# Substitutions in an antibody Fv modelled against the toxin RelG

An arginine that follows a pair of prolines at the start of a helix marks the site studied on RelG, a toxin from Mycobacterium tuberculosis. Around it lie exposed hydrophobic side chains, a glutamate and the basic C-terminal tail. All structures and outcomes described here were computed, and none was confirmed by experiment.

Target sequence: MPYTVRFTTTARRDLHKLPPRILAAVVEFAFGDLSREPLRVGKPLRRELAGTFSARRGTYRLLYRIDDEHTTVVILRVDHRADIYRR

Starting Fv: VH: EVQLVQSGAEVKKPGSSVKVSCKASGGNFRHNTFSWVRQAPGQGLEWMGVITPIYDITNYAQKFQGRVTITADESTSTAYMELSSLRSEDTAVYYCARLGGLVDAFAYWGQGTLVTVSS VL: NFMLTQPHSVSESPGKTVTISCTRSSGSIGRSPVQWYQQRPGSAPTTVIYEDSKRPSGVPDRFSGSIDSSSNSASLTISGLKTEDEADYYCQSYDLDNDVWVFGGGTKLTVL

Modelled complex:
Amino acid sequence: MPYTVRFTTTARRDLHKLPPRILAAVVEFAFGDLSREPLRVGKPLRRELAGTFSARRGTYRLLYRIDDEHTTVVILRVDHRADIYRR
Amino acid sequence: EVQLVQSGAEVKKPGSSVKVSCKASGGNFRHNTFSWVRQAPGQGLEWMGVITPIYDITNYAQKFQGRVTITADESTSTAYMELSSLRSEDTAVYYCARLGGLVDAFAYWGQGTLVTVSS
Amino acid sequence: NFMLTQPHSVSESPGKTVTISCTRSSGSIGRSPVQWYQQRPGSAPTTVIYEDSKRPSGVPDRFSGSIDSSSNSASLTISGLKTEDEADYYCQSYDLDNDVWVFGGGTKLTVL
Repeated sequence: MPYTVRFTTTARRDLHKLPPRILAAVVEFAFGDLSREPLRVGKPLRRELAGTFSARRGTYRLLYRIDDEHTTVVILRVDHRADIYRR
Repeated sequence: EVQLVQSGAEVKKPGSSVKVSCKASGGNFRHNTFSWVRQAPGQGLEWMGVITPIYDITNYAQKFQGRVTITADESTSTAYMELSSLRSEDTAVYYCARLGGLVDAFAYWGQGTLVTVSS
Repeated sequence: NFMLTQPHSVSESPGKTVTISCTRSSGSIGRSPVQWYQQRPGSAPTTVIYEDSKRPSGVPDRFSGSIDSSSNSASLTISGLKTEDEADYYCQSYDLDNDVWVFGGGTKLTVL
């Protein structure tokens, strides 16, 4: 069963700063593979970030928590930076 | 199957506004990304702007900033483009297009809406 | 901003091969993927090549795309030309610096 996906207020602010093509990619990933397989598509973080996950795709990364009691992925941050050159 | 069906042709006077609709079926409207692209008679394609309906996030080409408003209605799965202060050079076919899983490509196109601006 | 420059028209006989160029005016052609669209008269565009060289399902393999860094251009090549290939062709890329989609001026292909 797919997880409900929610963006925090901070993550929504992050979305508004993204280039349009990256925003499109982030939304498709978040409501696609991340929603379906949140434990598979990202890696758990350690130490002071224990309990959070990071999923990296190309030039963007999502930080999120998984709330299994409510079958929800809570996206905490969306980071983006341009790659050097592709190809 | 993804389909984009646009509203019918319009004739407008200079100085007025036009609002073109694009009803989407197939896929999840809220999570898709829609662009508007126009084509003046005998001319090429010109990108106008884009909307991601979740949280109504829009971006406009600089040329149209201030005259174009792109909106989305999730309840009807319909995107809209409104262009104000129309001039004769705004006469064009207006297309809506949806990005596919290929985020840099316009994979699906509506049939186009002819907007004619004449006195 | 960069421009994508295409020849205004090209023509070739059925069964032959044609190549349509798309030259980027500034910055490397390789910085962003190039798409190609076919537009038949009176119809909306359809994608024939995406991500430089990939074909969507249903597009014949006689359509191919390539990138040439030395000329800073992309090319659409159509082999085994058919009369149904007569159309306008547009290249398109993304301007990473200005966050806009950029189309080439278009090329009218005539199949004689």

Binder residues carry the prefix H: (heavy chain) or L: (light chain) and are numbered sequentially along each chain; residues without a prefix belong to RelG. In the starting model, CDR-H1 and CDR-H2 covered a largely hydrophobic surface that included Phe7, Leu15, Leu23, Ala24, Val27 and Phe31, while CDR-H3 reached Ala25. CDR-L3 lay against Pro19, Pro20 and Arg21, and the other light-chain loops engaged Arg87. Each variant was built on, and compared with, the best design at that point, called the parent.

(1) H:Val103 to Ile, together with L:Gly30 to Arg, left predicted affinity about unchanged. In CDR-H3, the valine had rested against Ala25, whereas the isoleucine only grazed Arg21. In CDR-L1, the glycine's backbone hydrogen bond to Arg87 disappeared, and the arginine found no lasting partner. Hydrogen bonds formed from H:Tyr55 to Arg12 and from the CDR-H3 backbone to Glu28, but the salt bridge between L:Asp52 and Arg87 was lost. These gains and losses may have cancelled, and the parent was kept.

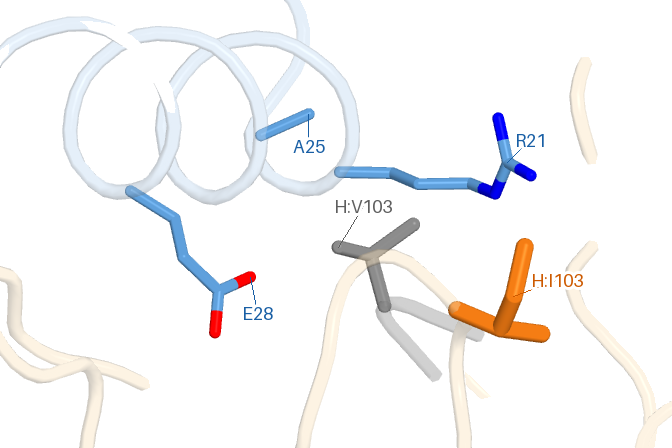
H:Val103 to Ile, with the old side chain in gray, the new one in orange and target residues Arg21, Ala25 and Glu28 in blue. Only one of the repeated predictions is pictured each time, with dashes for its possible hydrogen bonds; the text follows the consensus of the predictions, so the two can differ.

(2) H:His31 to Asn came out behind in the prediction. The histidine, in CDR-H1, had lain against Val27 and Phe31, and the asparagine reached only Phe31. A small polar amide probably covers this hydrophobic patch less well than a flat ring, although contacts also shifted elsewhere. The histidine was retained.

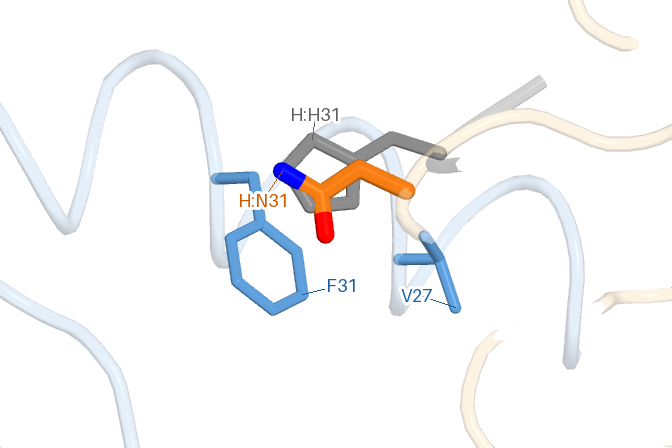
H:His31 to Asn, shown with target residues Val27 and Phe31.

(3) With H:Gly101 to Asn, the design finished roughly level with the parent in the prediction. Either residue at this CDR-H3 position made only marginal contact with Glu28. Nearby, H:Val103 gained packing on Ala24 and Glu28 and H:Asp104 paired with Arg21, while H:Val50, H:Thr52 and L:Asp52 lost contacts. The added amide appeared to offer little of its own and was not carried forward.

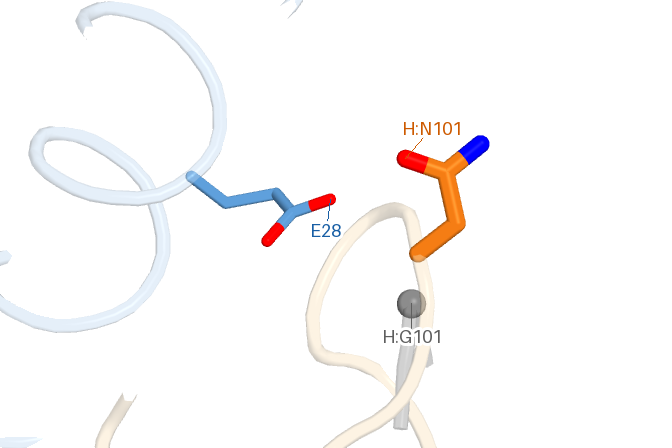
H:Gly101 to Asn, shown with target residue Glu28.

(4) L:Gly30 to Arg, this time alone, made no appreciable difference to predicted affinity. The backbone hydrogen bond to Arg87 gave way to glancing contact with Tyr85 and Arg87, and the L:Asp52 salt bridge was again absent. New interactions of H:Tyr55 with Arg12 and H:Asp104 with Arg21 may have compensated for the looser hold on the tail. The parent stayed as it was.

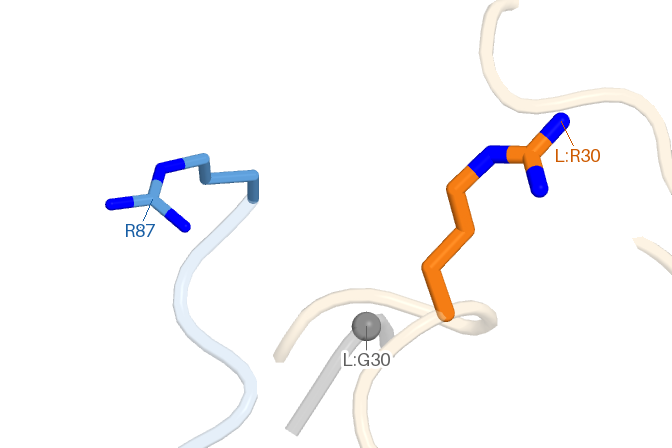
L:Gly30 to Arg, shown with target residue Arg87.

(5) L:Tyr94 to Gln was predicted to destabilize the complex severely. The tyrosine, in CDR-L3, had packed against Arg21. An aromatic ring offers a broad face to an arginine side chain, and a flexible glutamine plausibly could not replace it. The variant could not be placed reliably on the target, so this reading rests on the parent's contacts alone. The tyrosine was kept.

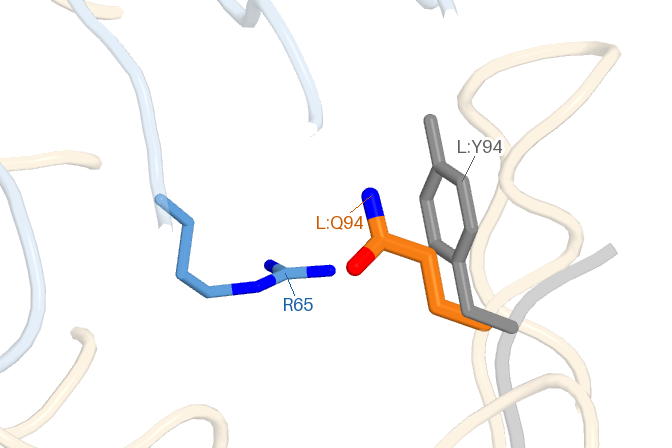
L:Tyr94 to Gln, with the old binder superimposed on the new pose and target residue Arg65 drawn.

(6) When H:His31 to Ile was combined with H:Thr33 to Ile, predicted affinity fell sharply. In the parent, the histidine met Val27 and Phe31 and the threonine met Ala24; the variant gave no trustworthy arrangement to compare. Added hydrophobicity was evidently not enough, perhaps because the branched side chains fitted poorly against the helix. The loss could not be assigned to either substitution, and both were dropped.

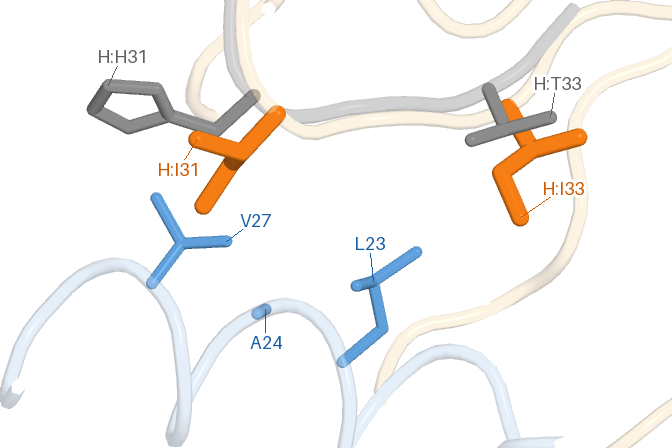
H:His31 to Ile and H:Thr33 to Ile, with the old binder superimposed on the new pose and target residues Leu23, Ala24 and Val27 drawn.

(7) The variant carrying H:Ile54 to Trp and L:Asp99 to Gly was expected to be a much weaker binder. The isoleucine, in CDR-H2, had covered Val27 and Phe31, and the aspartate, in CDR-L3, had lain against Pro19 and Pro20. The new contacts were too uncertain to interpret. Tryptophan may have been too bulky, or glycine may have removed packing and loosened its loop, but neither was tested alone. The parent was retained.

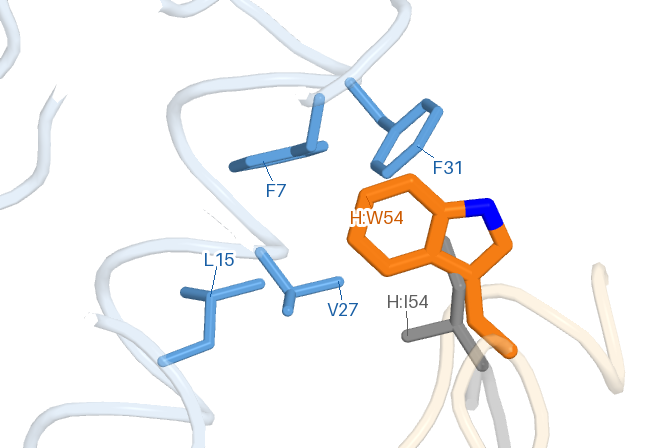
H:Ile54 to Trp, shown with target residues Phe7, Leu15, Val27 and Phe31.

(8) H:His31 to Met came out far behind in the prediction. The histidine's fit against Val27 and Phe31 was replaced by a binding orientation of low confidence, and the substitution was discarded. Taken with variant 2, and consistent with variant 6, this suggested that the position depended on the shape or polarity of the imidazole ring, which neither an amide nor an aliphatic chain reproduced.

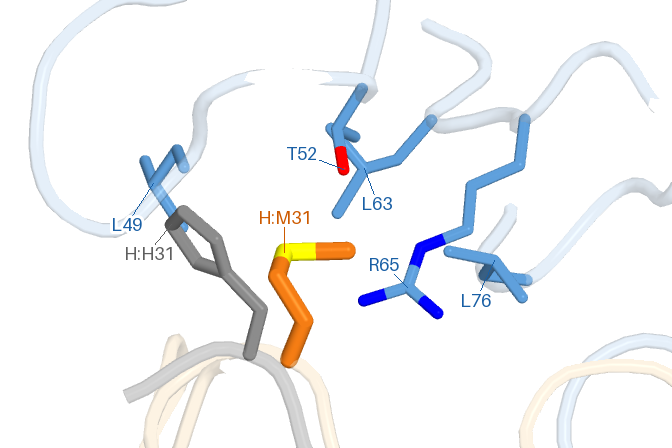
H:His31 to Met, with the old binder superimposed on the new pose and target residues Leu49, Thr52, Leu63, Arg65 and Leu76 drawn.

(9) With H:Gly101 to Glu, predicted affinity rose slightly. Like the glycine, the glutamate only brushed Glu28. H:Val103 extended its packing to Ala24 and Glu28 and H:Asp104 formed a salt bridge with Arg21, while H:Val50 left Pro20 and L:Asp52 lost its pairing with Arg87. Much the same rearrangement had accompanied asparagine in variant 3 without benefit, so the contacts did not clearly explain the small gain. This variant became the parent.

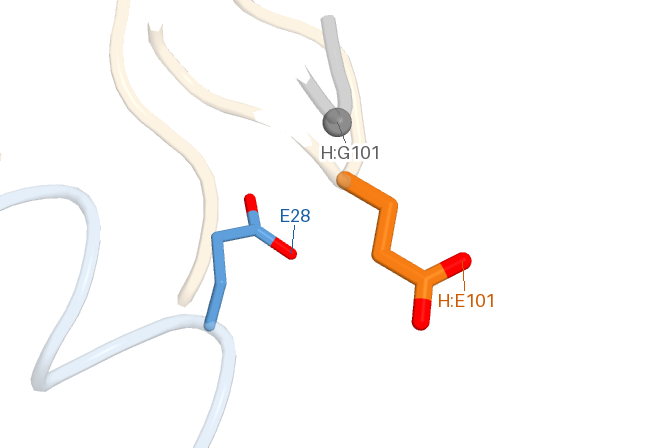
H:Gly101 to Glu, shown with target residue Glu28.

(10) H:Thr52 to Ile gave a design predicted to bind far more weakly. The threonine, in CDR-H2, had sat against Leu23, and no dependable pose emerged with isoleucine. Although isoleucine would seem to suit a leucine neighbour, it is larger and lacks a hydroxyl. It may therefore have crowded the interface or removed a polar group that helped to shape the loop. The threonine stayed.

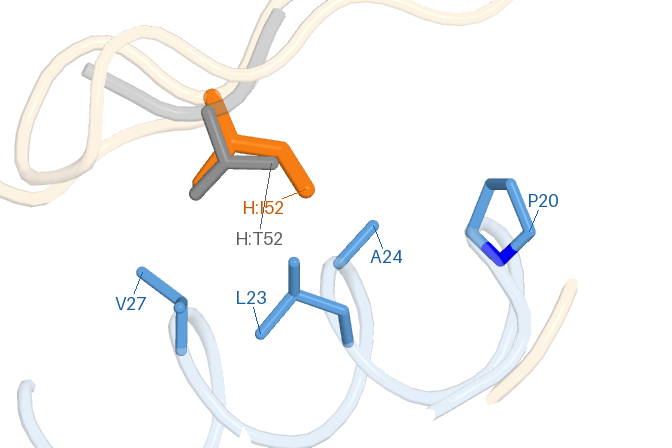
H:Thr52 to Ile, shown with target residues Pro20, Leu23, Ala24 and Val27.

(11) H:Val103 to Lys was predicted to stabilize the complex. The valine had packed against Ala24, Ala25 and Glu28, whereas the lysine made no persistent contact with RelG. Instead, H:Glu101 gained a backbone hydrogen bond to Glu28. Valine's packing thus appeared dispensable, as variant 1 had also suggested. Lysine may have let CDR-H3 settle differently or supplied a favorable charge near Glu28, though no salt bridge to it was seen. The new parent carried both H:Glu101 and H:Lys103.

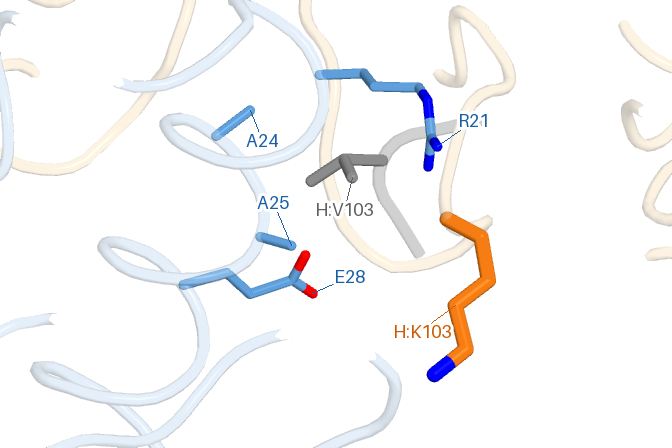
H:Val103 to Lys, shown with target residues Arg21, Ala24, Ala25 and Glu28.

(12) Pairing H:Leu102 to Gly with L:Trp101 to Glu caused a steep fall in predicted affinity. The leucine, in CDR-H3, had no consistent target contact, but the tryptophan, in CDR-L3, had covered Pro20 and Arg21. The variant's position on RelG was uncertain. Exchanging a large aromatic surface for a carboxylate was the more obvious liability, but glycine could also have unsettled CDR-H3, and the effects were not separated. Neither substitution was kept.

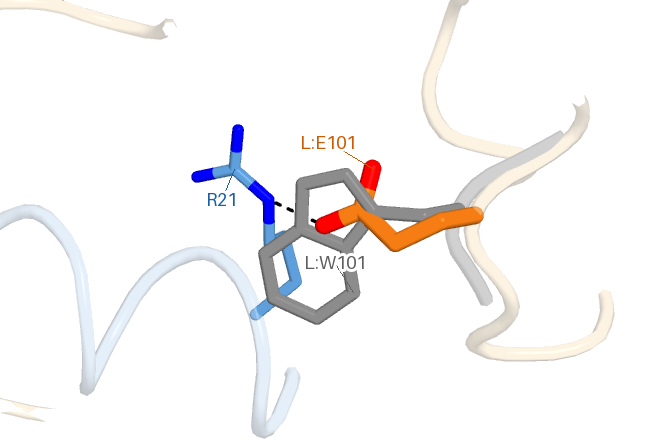
L:Trp101 to Glu, with the old binder superimposed on the new pose and target residue Arg21 drawn.

(13) H:Thr52 to Ile, combined with H:Glu101 to Gly, finished far behind the parent in the prediction. The threonine had touched Leu23 and the glutamate's backbone had bonded to Glu28, but the new model was too unreliable to show what became of either contact. The same isoleucine had caused a large loss alone in variant 10 and probably sufficed to explain this one. The parent was unchanged.

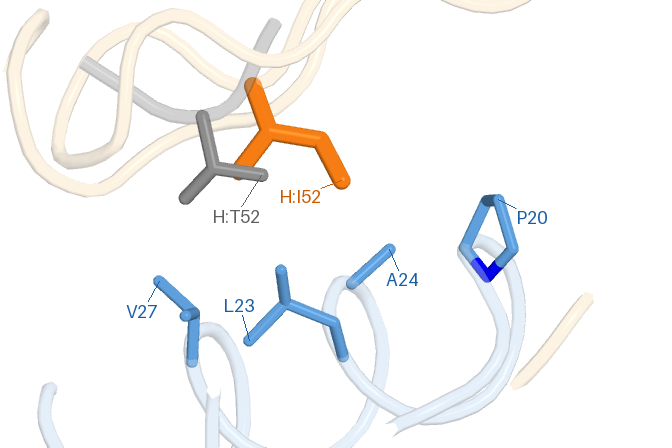
H:Thr52 to Ile, drawn among target residues Pro20, Leu23, Ala24 and Val27.

(14) H:Tyr55 to Phe, combined with H:Glu101 to Gly, gave a design predicted to bind more tightly. In CDR-H2, the phenylalanine gave up the tyrosine's hydrogen bond to Arg12, preserved its packing on Phe7, Arg12 and Leu15, and also reached Val27. The glycine maintained the backbone hydrogen bond to Glu28, which therefore did not require the glutamate side chain. A ring without a hydroxyl may have seated better in the hydrophobic patch, but the gain could be credited only to the pair. Both substitutions were carried forward.

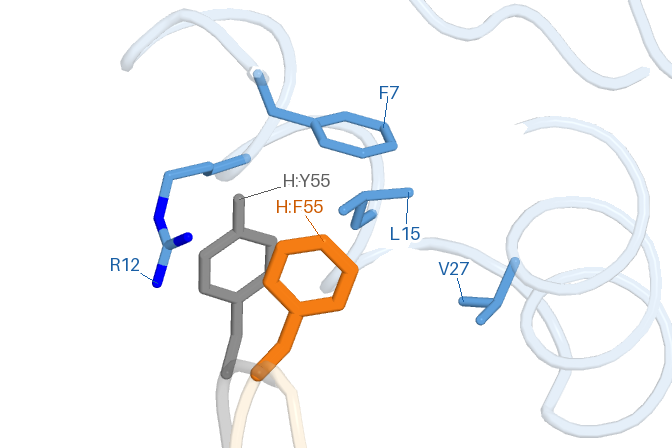
H:Tyr55 to Phe, shown with target residues Phe7, Arg12, Leu15 and Val27.

Variant 14 was the best design overall and came out far ahead of the starting Fv in the prediction, with an interface modelled at moderate confidence. Because H:Gly101 had been restored, it differed from the start only by H:Tyr55 to Phe and H:Val103 to Lys.

Final Fv: VH: EVQLVQSGAEVKKPGSSVKVSCKASGGNFRHNTFSWVRQAPGQGLEWMGVITPIFDITNYAQKFQGRVTITADESTSTAYMELSSLRSEDTAVYYCARLGGLKDAFAYWGQGTLVTVSS VL: NFMLTQPHSVSESPGKTVTISCTRSSGSIGRSPVQWYQQRPGSAPTTVIYEDSKRPSGVPDRFSGSIDSSSNSASLTISGLKTEDEADYYCQSYDLDNDVWVFGGGTKLTVL

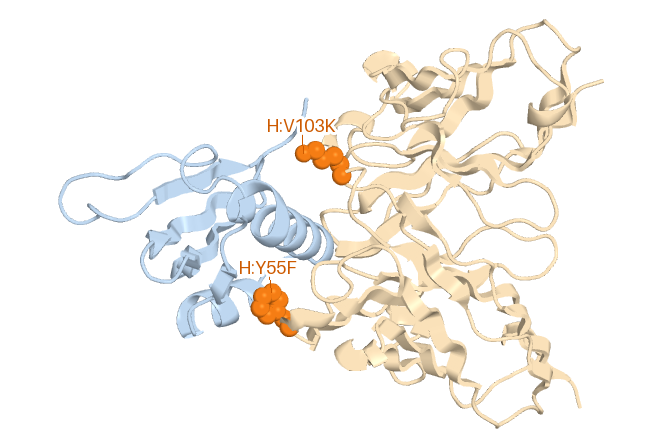
The final complex, with RelG in pale blue, the Fv in pale orange and the side chains that differ from the start as orange spheres.

The predictions favor a binder that supports Pro20 and Arg21 with aromatic side chains. In the final model, L:Tyr94 packed against Arg21 and hydrogen-bonded to its backbone, L:Trp101 covered Pro20 and Arg21, and L:Asp99 lay against the prolines. Acidic side chains complemented the target's arginines, H:Asp104 pairing with Arg21 and L:Asp52 with Arg87. Near Glu28, the preferred arrangement was a backbone hydrogen bond from H:Gly101, with H:Lys103 in place of a hydrophobic residue.

On the hydrophobic surface, the predictions favor close fit over added bulk: H:His31 and H:Ile54 against Phe31, the small H:Thr33 and H:Thr52 against Ala24 and Leu23, H:Ile57 beside Leu15, and the aromatic H:Phe55 between Phe7 and Val27. They disfavor exchanging H:His31 for an amide or aliphatic residue, enlarging H:Thr52 to isoleucine and replacing the ring of L:Tyr94 with glutamine. On the weaker evidence of paired substitutions, they also argue against enlarging H:Thr33 or H:Ile54, placing glycine at L:Asp99 or H:Leu102, and putting an acidic residue in place of L:Trp101.